Nanobody mutations against an actinomycete flavodoxin-like domain

This site posed a problem of mixed chemistry. Its loops carried tyrosines and a cluster of aspartates, while its strands placed leucines among charged and polar side chains. A binder had to cover the nonpolar surface without leaving buried polar groups unpaired.

The target was a flavodoxin-like domain-containing protein from Actinomycetes: MTVHLTYGTATHTGSELAQLITERTGITFNSHDSYYRGKYEAADIPAGRVEIQPNTIPSDDGHDDLYTPNHPDIRTLLLISTSDPNRDLTTQLGSIDGLHPLTERAT

The starting binder was a 121-residue nanobody: QVQLQESGGGLVQAGGSLRLSCAASRSLNLFIDMNWYRQPPGMQRELVATIAKDGSTNYADSVKGRFTISRDRARNTVYLQMNSLKPEDTGVYYCNAKVSLFSPSEPDNYWGQGTQVTVSS

This is the structural model for those sequences.
């Protein structure tokens, strides 16, 4: 069973959030730039993966569509996929001001 | 969440043409690709055509040269132009969209409810 957690922030950029998470958890992110997703940060963790991306969908038509339109104030998303949800990670993330849980889903 | 609505199916004589439409409730920029599938009577669903986010297309061998997939980003709509229709093209045609963002509240891909195409001889 994989748990998918989404957090959002209205105040931190992707690089600022990556640095804050690294400071709290030791997780090391790698930067990616792809045509389909644009720029994002990603890290593998023992039981899953952590990704940081903007809330805006990359486009070449000049319009800013949102990945989470129900949260239009959110600029940056934190996406966690894990087979072993870790209470320590959730606690460490809670120490980051301005970072809010948005959704949780199991598959 | 994403909703896909197909339209444009119907009864047509062999050699005729139809244009199917698939209207999405979200920006097409959300999707890695959009696809048309069909399910002939008594058979499994099969891929017919794909349009990727970058505009590149791919077709099943059975429809190459007769079908054209295209899109209108301003209307969030994907089309399948079907020319030189044959009785073997008969089936339910489904729109499918694969998402570029994994979201806890959304599945990996979405399906429409389908539109019937019947090609008579």
């Amino acid at each position: 069973m994989t748990v998918h957690l989404t957090y959002g922030t209205a105040t931190h950029t992707g690089s600022e959030l990556a640095q804050l998470i690294t400071e709290r958890t030791g997780i090391t992110f790698n930067s990616h730039d792809s045509y389909y997703r644009g720029k994002y940060e990603a890290a593998d963790i023992p039981a899953g993966r952590v990704e940081i991306q903007p809330n805006t969908i990359p486009s070449d038509d000049g319009h800013d569509d949102l990945y989470t339109p129900n949260h239009p104030d959110i600029r940056t998303l934190l996406l966690i996929s894990t087979s072993d949800p870790n209470r320590d990670l959730t606690t460490q993330l809670g120490s980051i001001d301005g970072l809010h849980p948005l959704t949780e889903r199991a598959t | 969440q994403v909703q896909l609505q197909e339209s444009g199916g119907g009864l047509v004589q062999a050699g005729g043409s139809l244009r199917l439409s698939c209207a999405a409730s979200r920006s097409l920029n959300l999707f890695i690709d959009m696809n048309w599938y069909r399910q002939p009577p008594g058979m499994q669903r099969e891929l017919v055509a794909t349009i990727a986010k970058d505009g590149s297309t791919n077709y099943a061998d059975s429809v190459k040269g007769r079908f054209t997939i295209s899109r209108d980003r301003a209307r969030n709509t994907v089309y399948l132009q079907m020319n030189s229709l044959k009785p073997e093209d008969t089936g339910v045609y489904y729109c499918n969209a694969k998402v570029s963002l994994f979201s806890p509240s959304e599945p990996d891909n979405y399906w429409g409810q389908g539109t019937q195409v019947t090609v008579s001889s």

Residues are numbered sequentially along each chain, without an antibody numbering scheme. All structures and binding outcomes were computed, and none was checked by experiment. Each mutant was compared with the template, the best design up to that point.

The starting nanobody could not be placed reliably on the target, so none of its residues had assignable contacts. R26V/F102W shortened a CDR1 side chain and enlarged a CDR3 ring. It underperformed in silico. Its placement was also uncertain, leaving no contacts to explain the result.

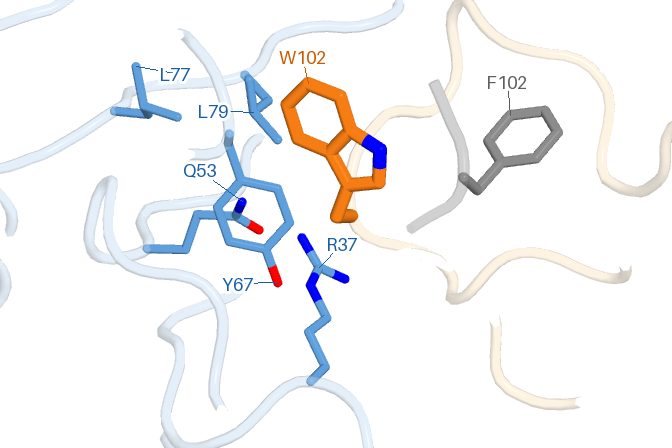
F102W in superimposed models near target R37, Y67 and L79, with the old side chain gray, the new one orange and target residues blue. These views use one predicted model apiece and draw its polar contacts as dashes; the text goes by what most predictions agree on, which may be fewer bonds.

R26V/D54R combined the same valine with a charge reversal in CDR2, again at positions without known partners. Computed binding went down, and no clear binding mode emerged.

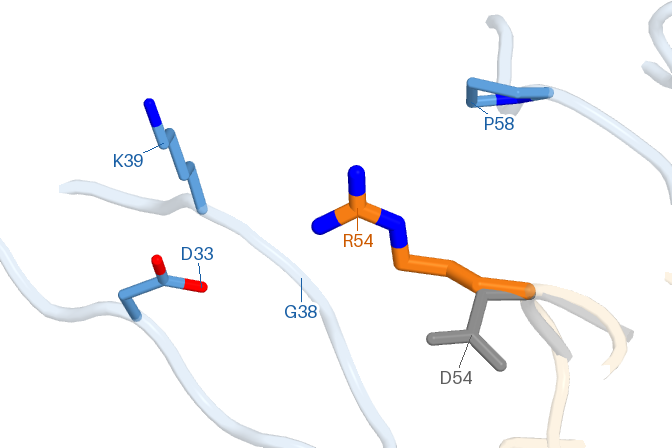
D54R in superimposed models near target D33, K39 and P58.

R26Y/F102Q put an aromatic ring into CDR1 and took one out of CDR3. The pair was predicted to impair binding. The nanobody's position remained unresolved.

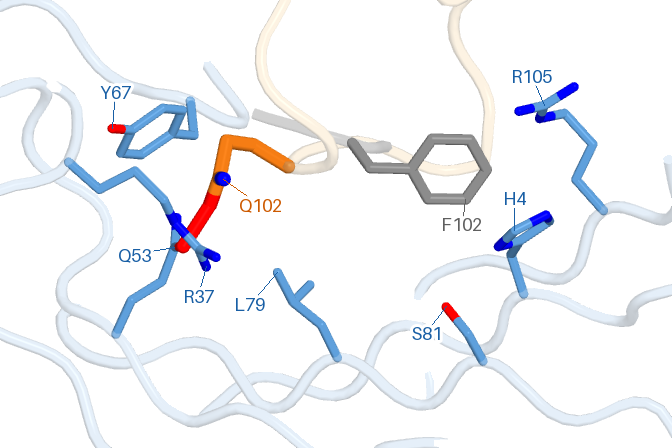
F102Q near target H4, R37, Y67 and L79.

R26H/S100D replaced the arginine with histidine and added an acid to CDR3. Predicted affinity decreased, again without a dependable model of the complex.

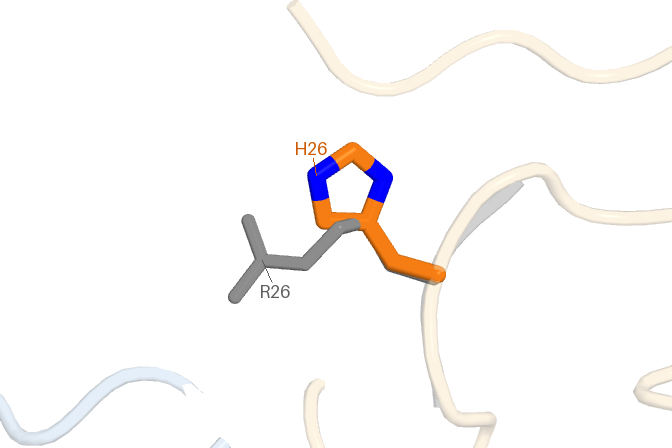
R26H in superimposed models, with no target residue close enough to draw.

S100D/F102I kept that acid and exchanged the nearby phenylalanine for a branched aliphatic residue. It was predicted to be deleterious. The pose stayed too uncertain to suggest why.

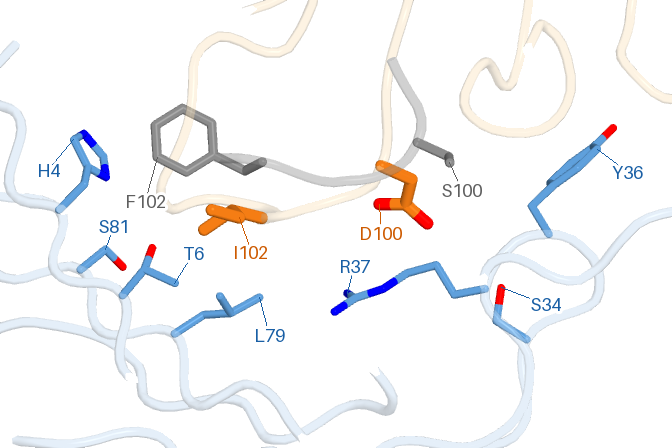
S100D/F102I near target H4, Y36, R37 and L79.

S103T/P104V changed two more CDR3 residues with no assignable contacts. This mutant outperformed the start in silico and became the template. It had a defined pose, in which binder T103 grazed target E51 and V104 lay against target R49 and S81. Both new residues were beta-branched, and removing proline freed the backbone, so the loop may have fitted the target's strands more easily. The two contributions could not be separated.

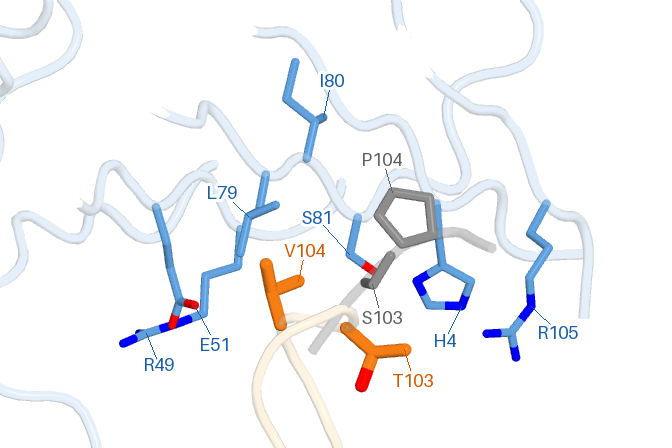
S103T/P104V in superimposed models near target R49, E51 and S81.

S100L/F102H altered CDR3 residues that lightly touched target R37 and H4, respectively. Computed binding was essentially unchanged, and the template stayed. Binder L100 packed against R37, while H102 brushed target H4 and R105. The added contact either mattered little or was offset by the other mutation.

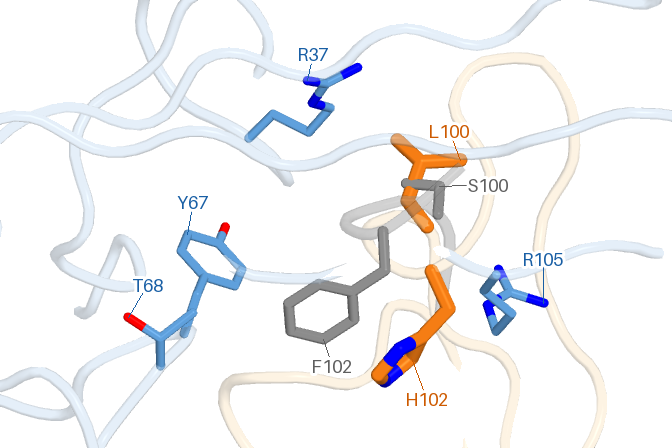
S100L/F102H near target R37, Y67 and R105.

R26T/L101F changed both CDR1 and CDR3. Binder R26 had hydrogen-bonded to the backbone of target L66 and Y67 and rested on P69, while binder L101 had packed against Y67. Predicted affinity decreased sharply. The defined pose was lost. Threonine was probably too short to replace arginine's hydrogen bonds, although the bulkier ring at 101 could also have been responsible.

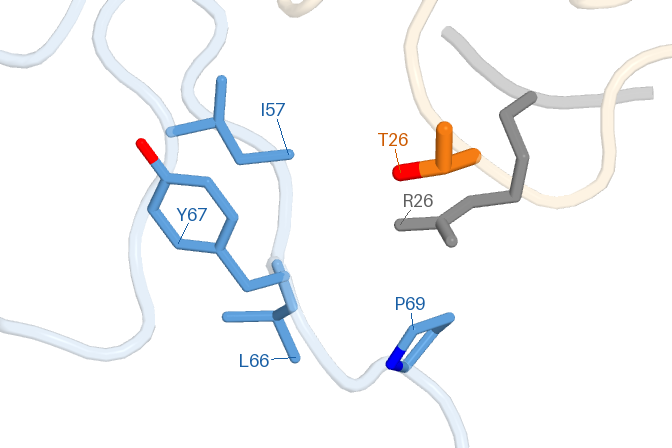
R26T near target L66, Y67 and P69.

R26K/L101Y replaced the same two contact residues, this time preserving the positive charge. It underperformed badly in silico and could not be placed reliably. Lysine lacks arginine's flat, multi-donor guanidinium group, which may have mattered, but another aromatic residue at 101 confounded the comparison.

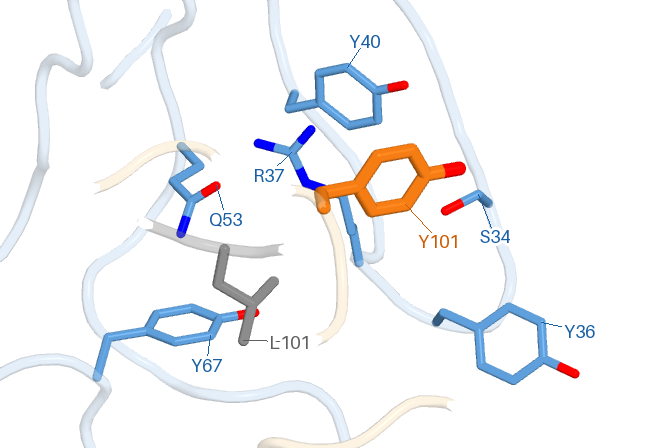
L101Y in superimposed models near target Y36, R37 and Y67.

K53Q/V104P neutralized a CDR2 lysine and restored the CDR3 proline. Binder K53 had lain against target Y35 and Y36 and hydrogen-bonded to the backbone of Y36 and P58, while V104 had contacted target R49 and S81. Computed binding went down steeply. No stable pose remained. Glutamine may have lacked the reach and charge that suited lysine to those rings and carbonyls, or proline may have constrained the loop again.

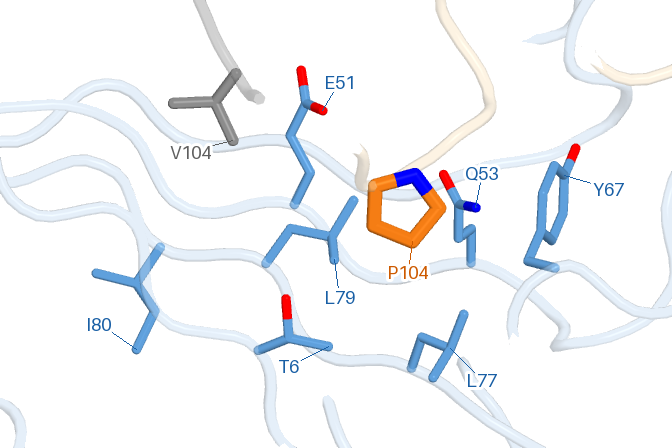
V104P in superimposed models near target T6, E51 and L79.

N29F/L101Q made a CDR1 position nonpolar and a CDR3 position polar. Binder N29 had packed against target S59 and hydrogen-bonded to D61, and L101 had leaned on target Y67. The pair was predicted to be strongly deleterious. The binding mode became uncertain, plausibly because phenylalanine could not donate a hydrogen bond to the aspartate and glutamine offered less nonpolar surface to the tyrosine.

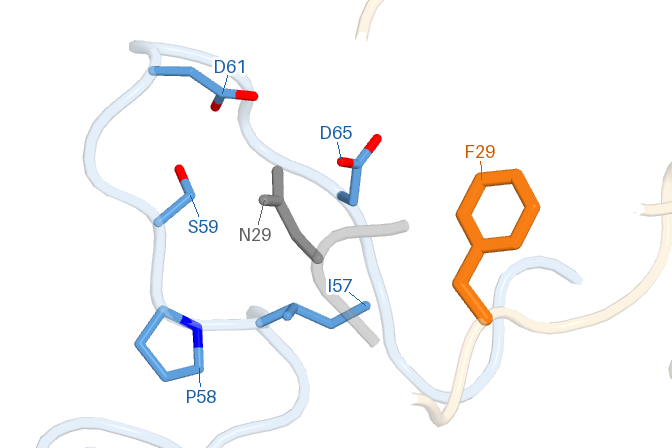
N29F in superimposed models near target S59, D61 and D65.

S100G/L101I removed the CDR3 side chain that grazed target R37 and moved the branch point of the leucine on target Y67. Predicted affinity increased, and both mutations joined the template. The backbone of binder G100 hydrogen-bonded to target Y36, and I101 reached target L79. Elsewhere, binder L30 gained a backbone hydrogen bond to Y36, V104 packed against that tyrosine, and F102 met L79. These scattered gains suggested that the loop had settled closer, perhaps through glycine's flexibility, isoleucine's shape or both.

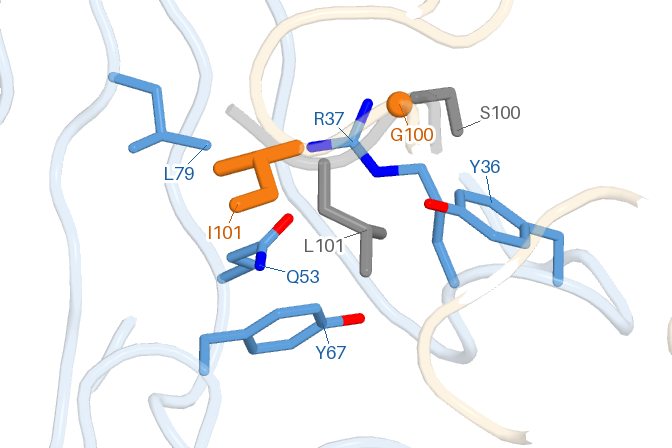
S100G/L101I near target Y36, R37, Y67 and L79.

R26K/D108V changed the arginine that contacted target L66, Y67 and P69, together with a CDR3 aspartate that formed a salt bridge with target R105. It was predicted to impair binding severely. The pose dissolved. Valine could not maintain the salt bridge, and lysine may have been a poor substitute for arginine, so either loss could have explained the result.

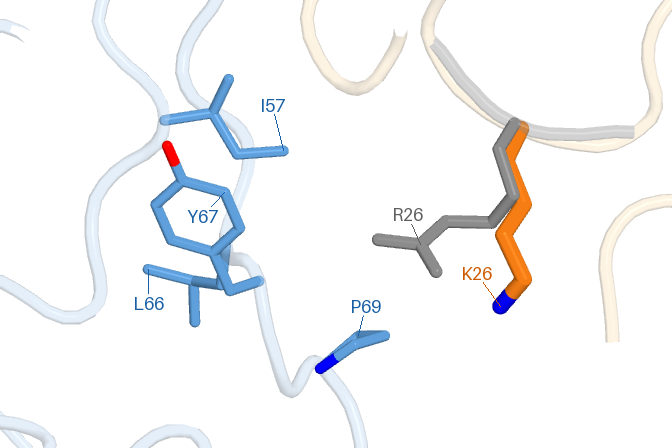
R26K in superimposed models near target L66, Y67 and P69.

S27G/F102H removed a CDR1 serine that packed against and hydrogen-bonded to target D65, and replaced the CDR3 ring lying on target H4 and L79. Computed binding went up, making this the new template. Binder H102 retained both contacts, G27 only skimmed D65, and binder L30 lost its hydrogen bond to target Y36. In this model, binder R26 formed a salt bridge with D65. Glycine may have made room for that pairing, although histidine's share of the gain was unknown.

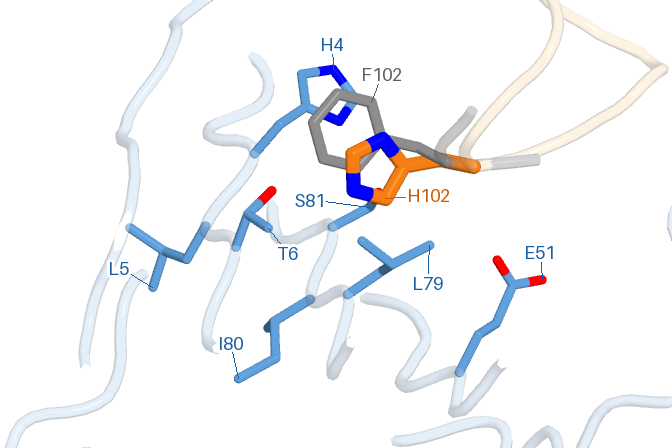
F102H near target H4, T6, E51 and L79.

G27S/G100L returned serine to the position skimming target D65 and put leucine at a glycine that by then had no persistent target contact. The mutant underperformed by a wide margin in silico. Binder S27 recovered its contacts with D65, and L100 packed against target R37. However, binder R26 traded its D65 salt bridge for a hydrogen bond to the backbone of target Y67. The added contacts apparently did not compensate for that trade or for the reduced loop flexibility.

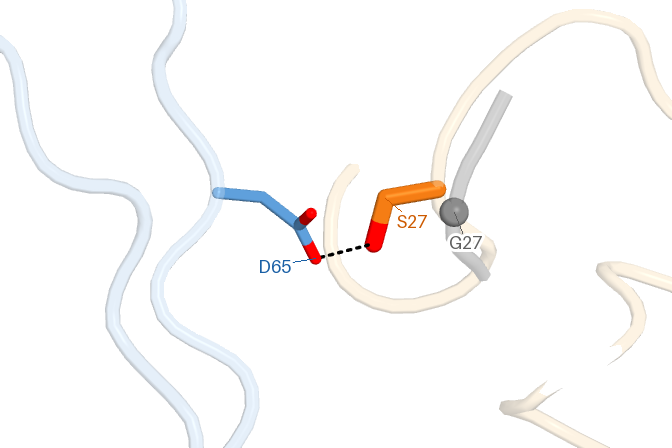
G27S beside target D65.

G27S/V99A paired the same reversion at target D65 with shortening of a CDR3 valine that had no lasting contact. Predicted affinity decreased, though less steeply. Binder A99 just reached target Y36, S27 again bonded to D65, and R26 made the same trade. The repetition suggested that serine competed with arginine for D65. The milder decline also hinted that G100L had carried a cost of its own.

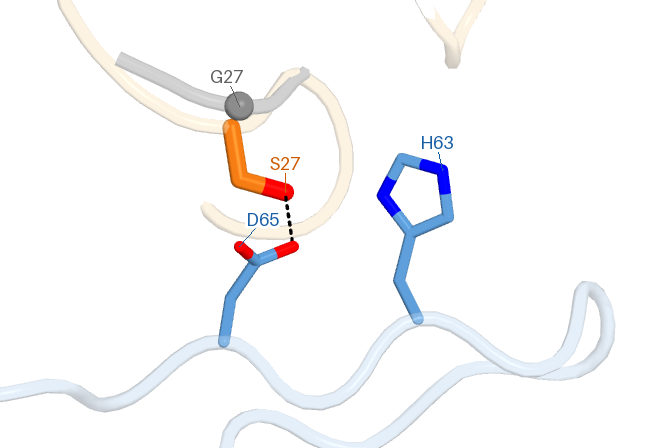
G27S near target H63 and D65.

The best design was the S27G/F102H mutant, which carried S27G/S100G/L101I/F102H/S103T/P104V relative to the start. It far outperformed the start in silico, although its modelled interface was only moderately confident.

Its sequence was: QVQLQESGGGLVQAGGSLRLSCAASRGLNLFIDMNWYRQPPGMQRELVATIAKDGSTNYADSVKGRFTISRDRARNTVYLQMNSLKPEDTGVYYCNAKVGIHTVSEPDNYWGQGTQVTVSS

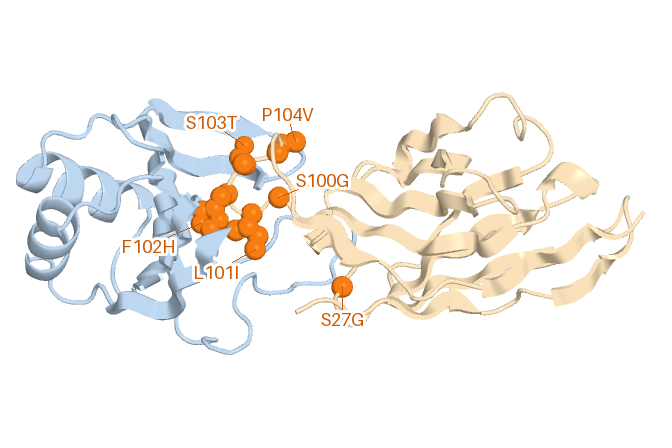
The final complex, with the target pale blue, the binder pale orange and side chains differing from the start as orange spheres.

Along the target's acidic loop, the predictions favored hydrogen-bond donors and positive charge. Binder R26 engaged target D65, L66 and P69, binder N29 bonded to target D61, and framework R73 paired with target D60 and D61. Binder K53 lay on target Y35 and Y36, flanked by I32 and D54, while binder L30 covered target I57 and Y67. Binder positions 30, 32 and 73 were never varied.

Toward the strands, the predictions favored an aliphatic side chain at binder 101 against target Y67 and L79, a ring at 102 against target H4 and L79, and an acid at 108 opposite target R105. They also favored glycines at binder 27 and 100 and the T103/V104 pair, probably for loop fit more than direct contact. They disfavored mutants that replaced binder R26, N29, K53 or D108, put aromatic or polar residues at 101, or restored S27 or P104. Because every mutant carried two mutations, these preferences remained inferences about individual positions.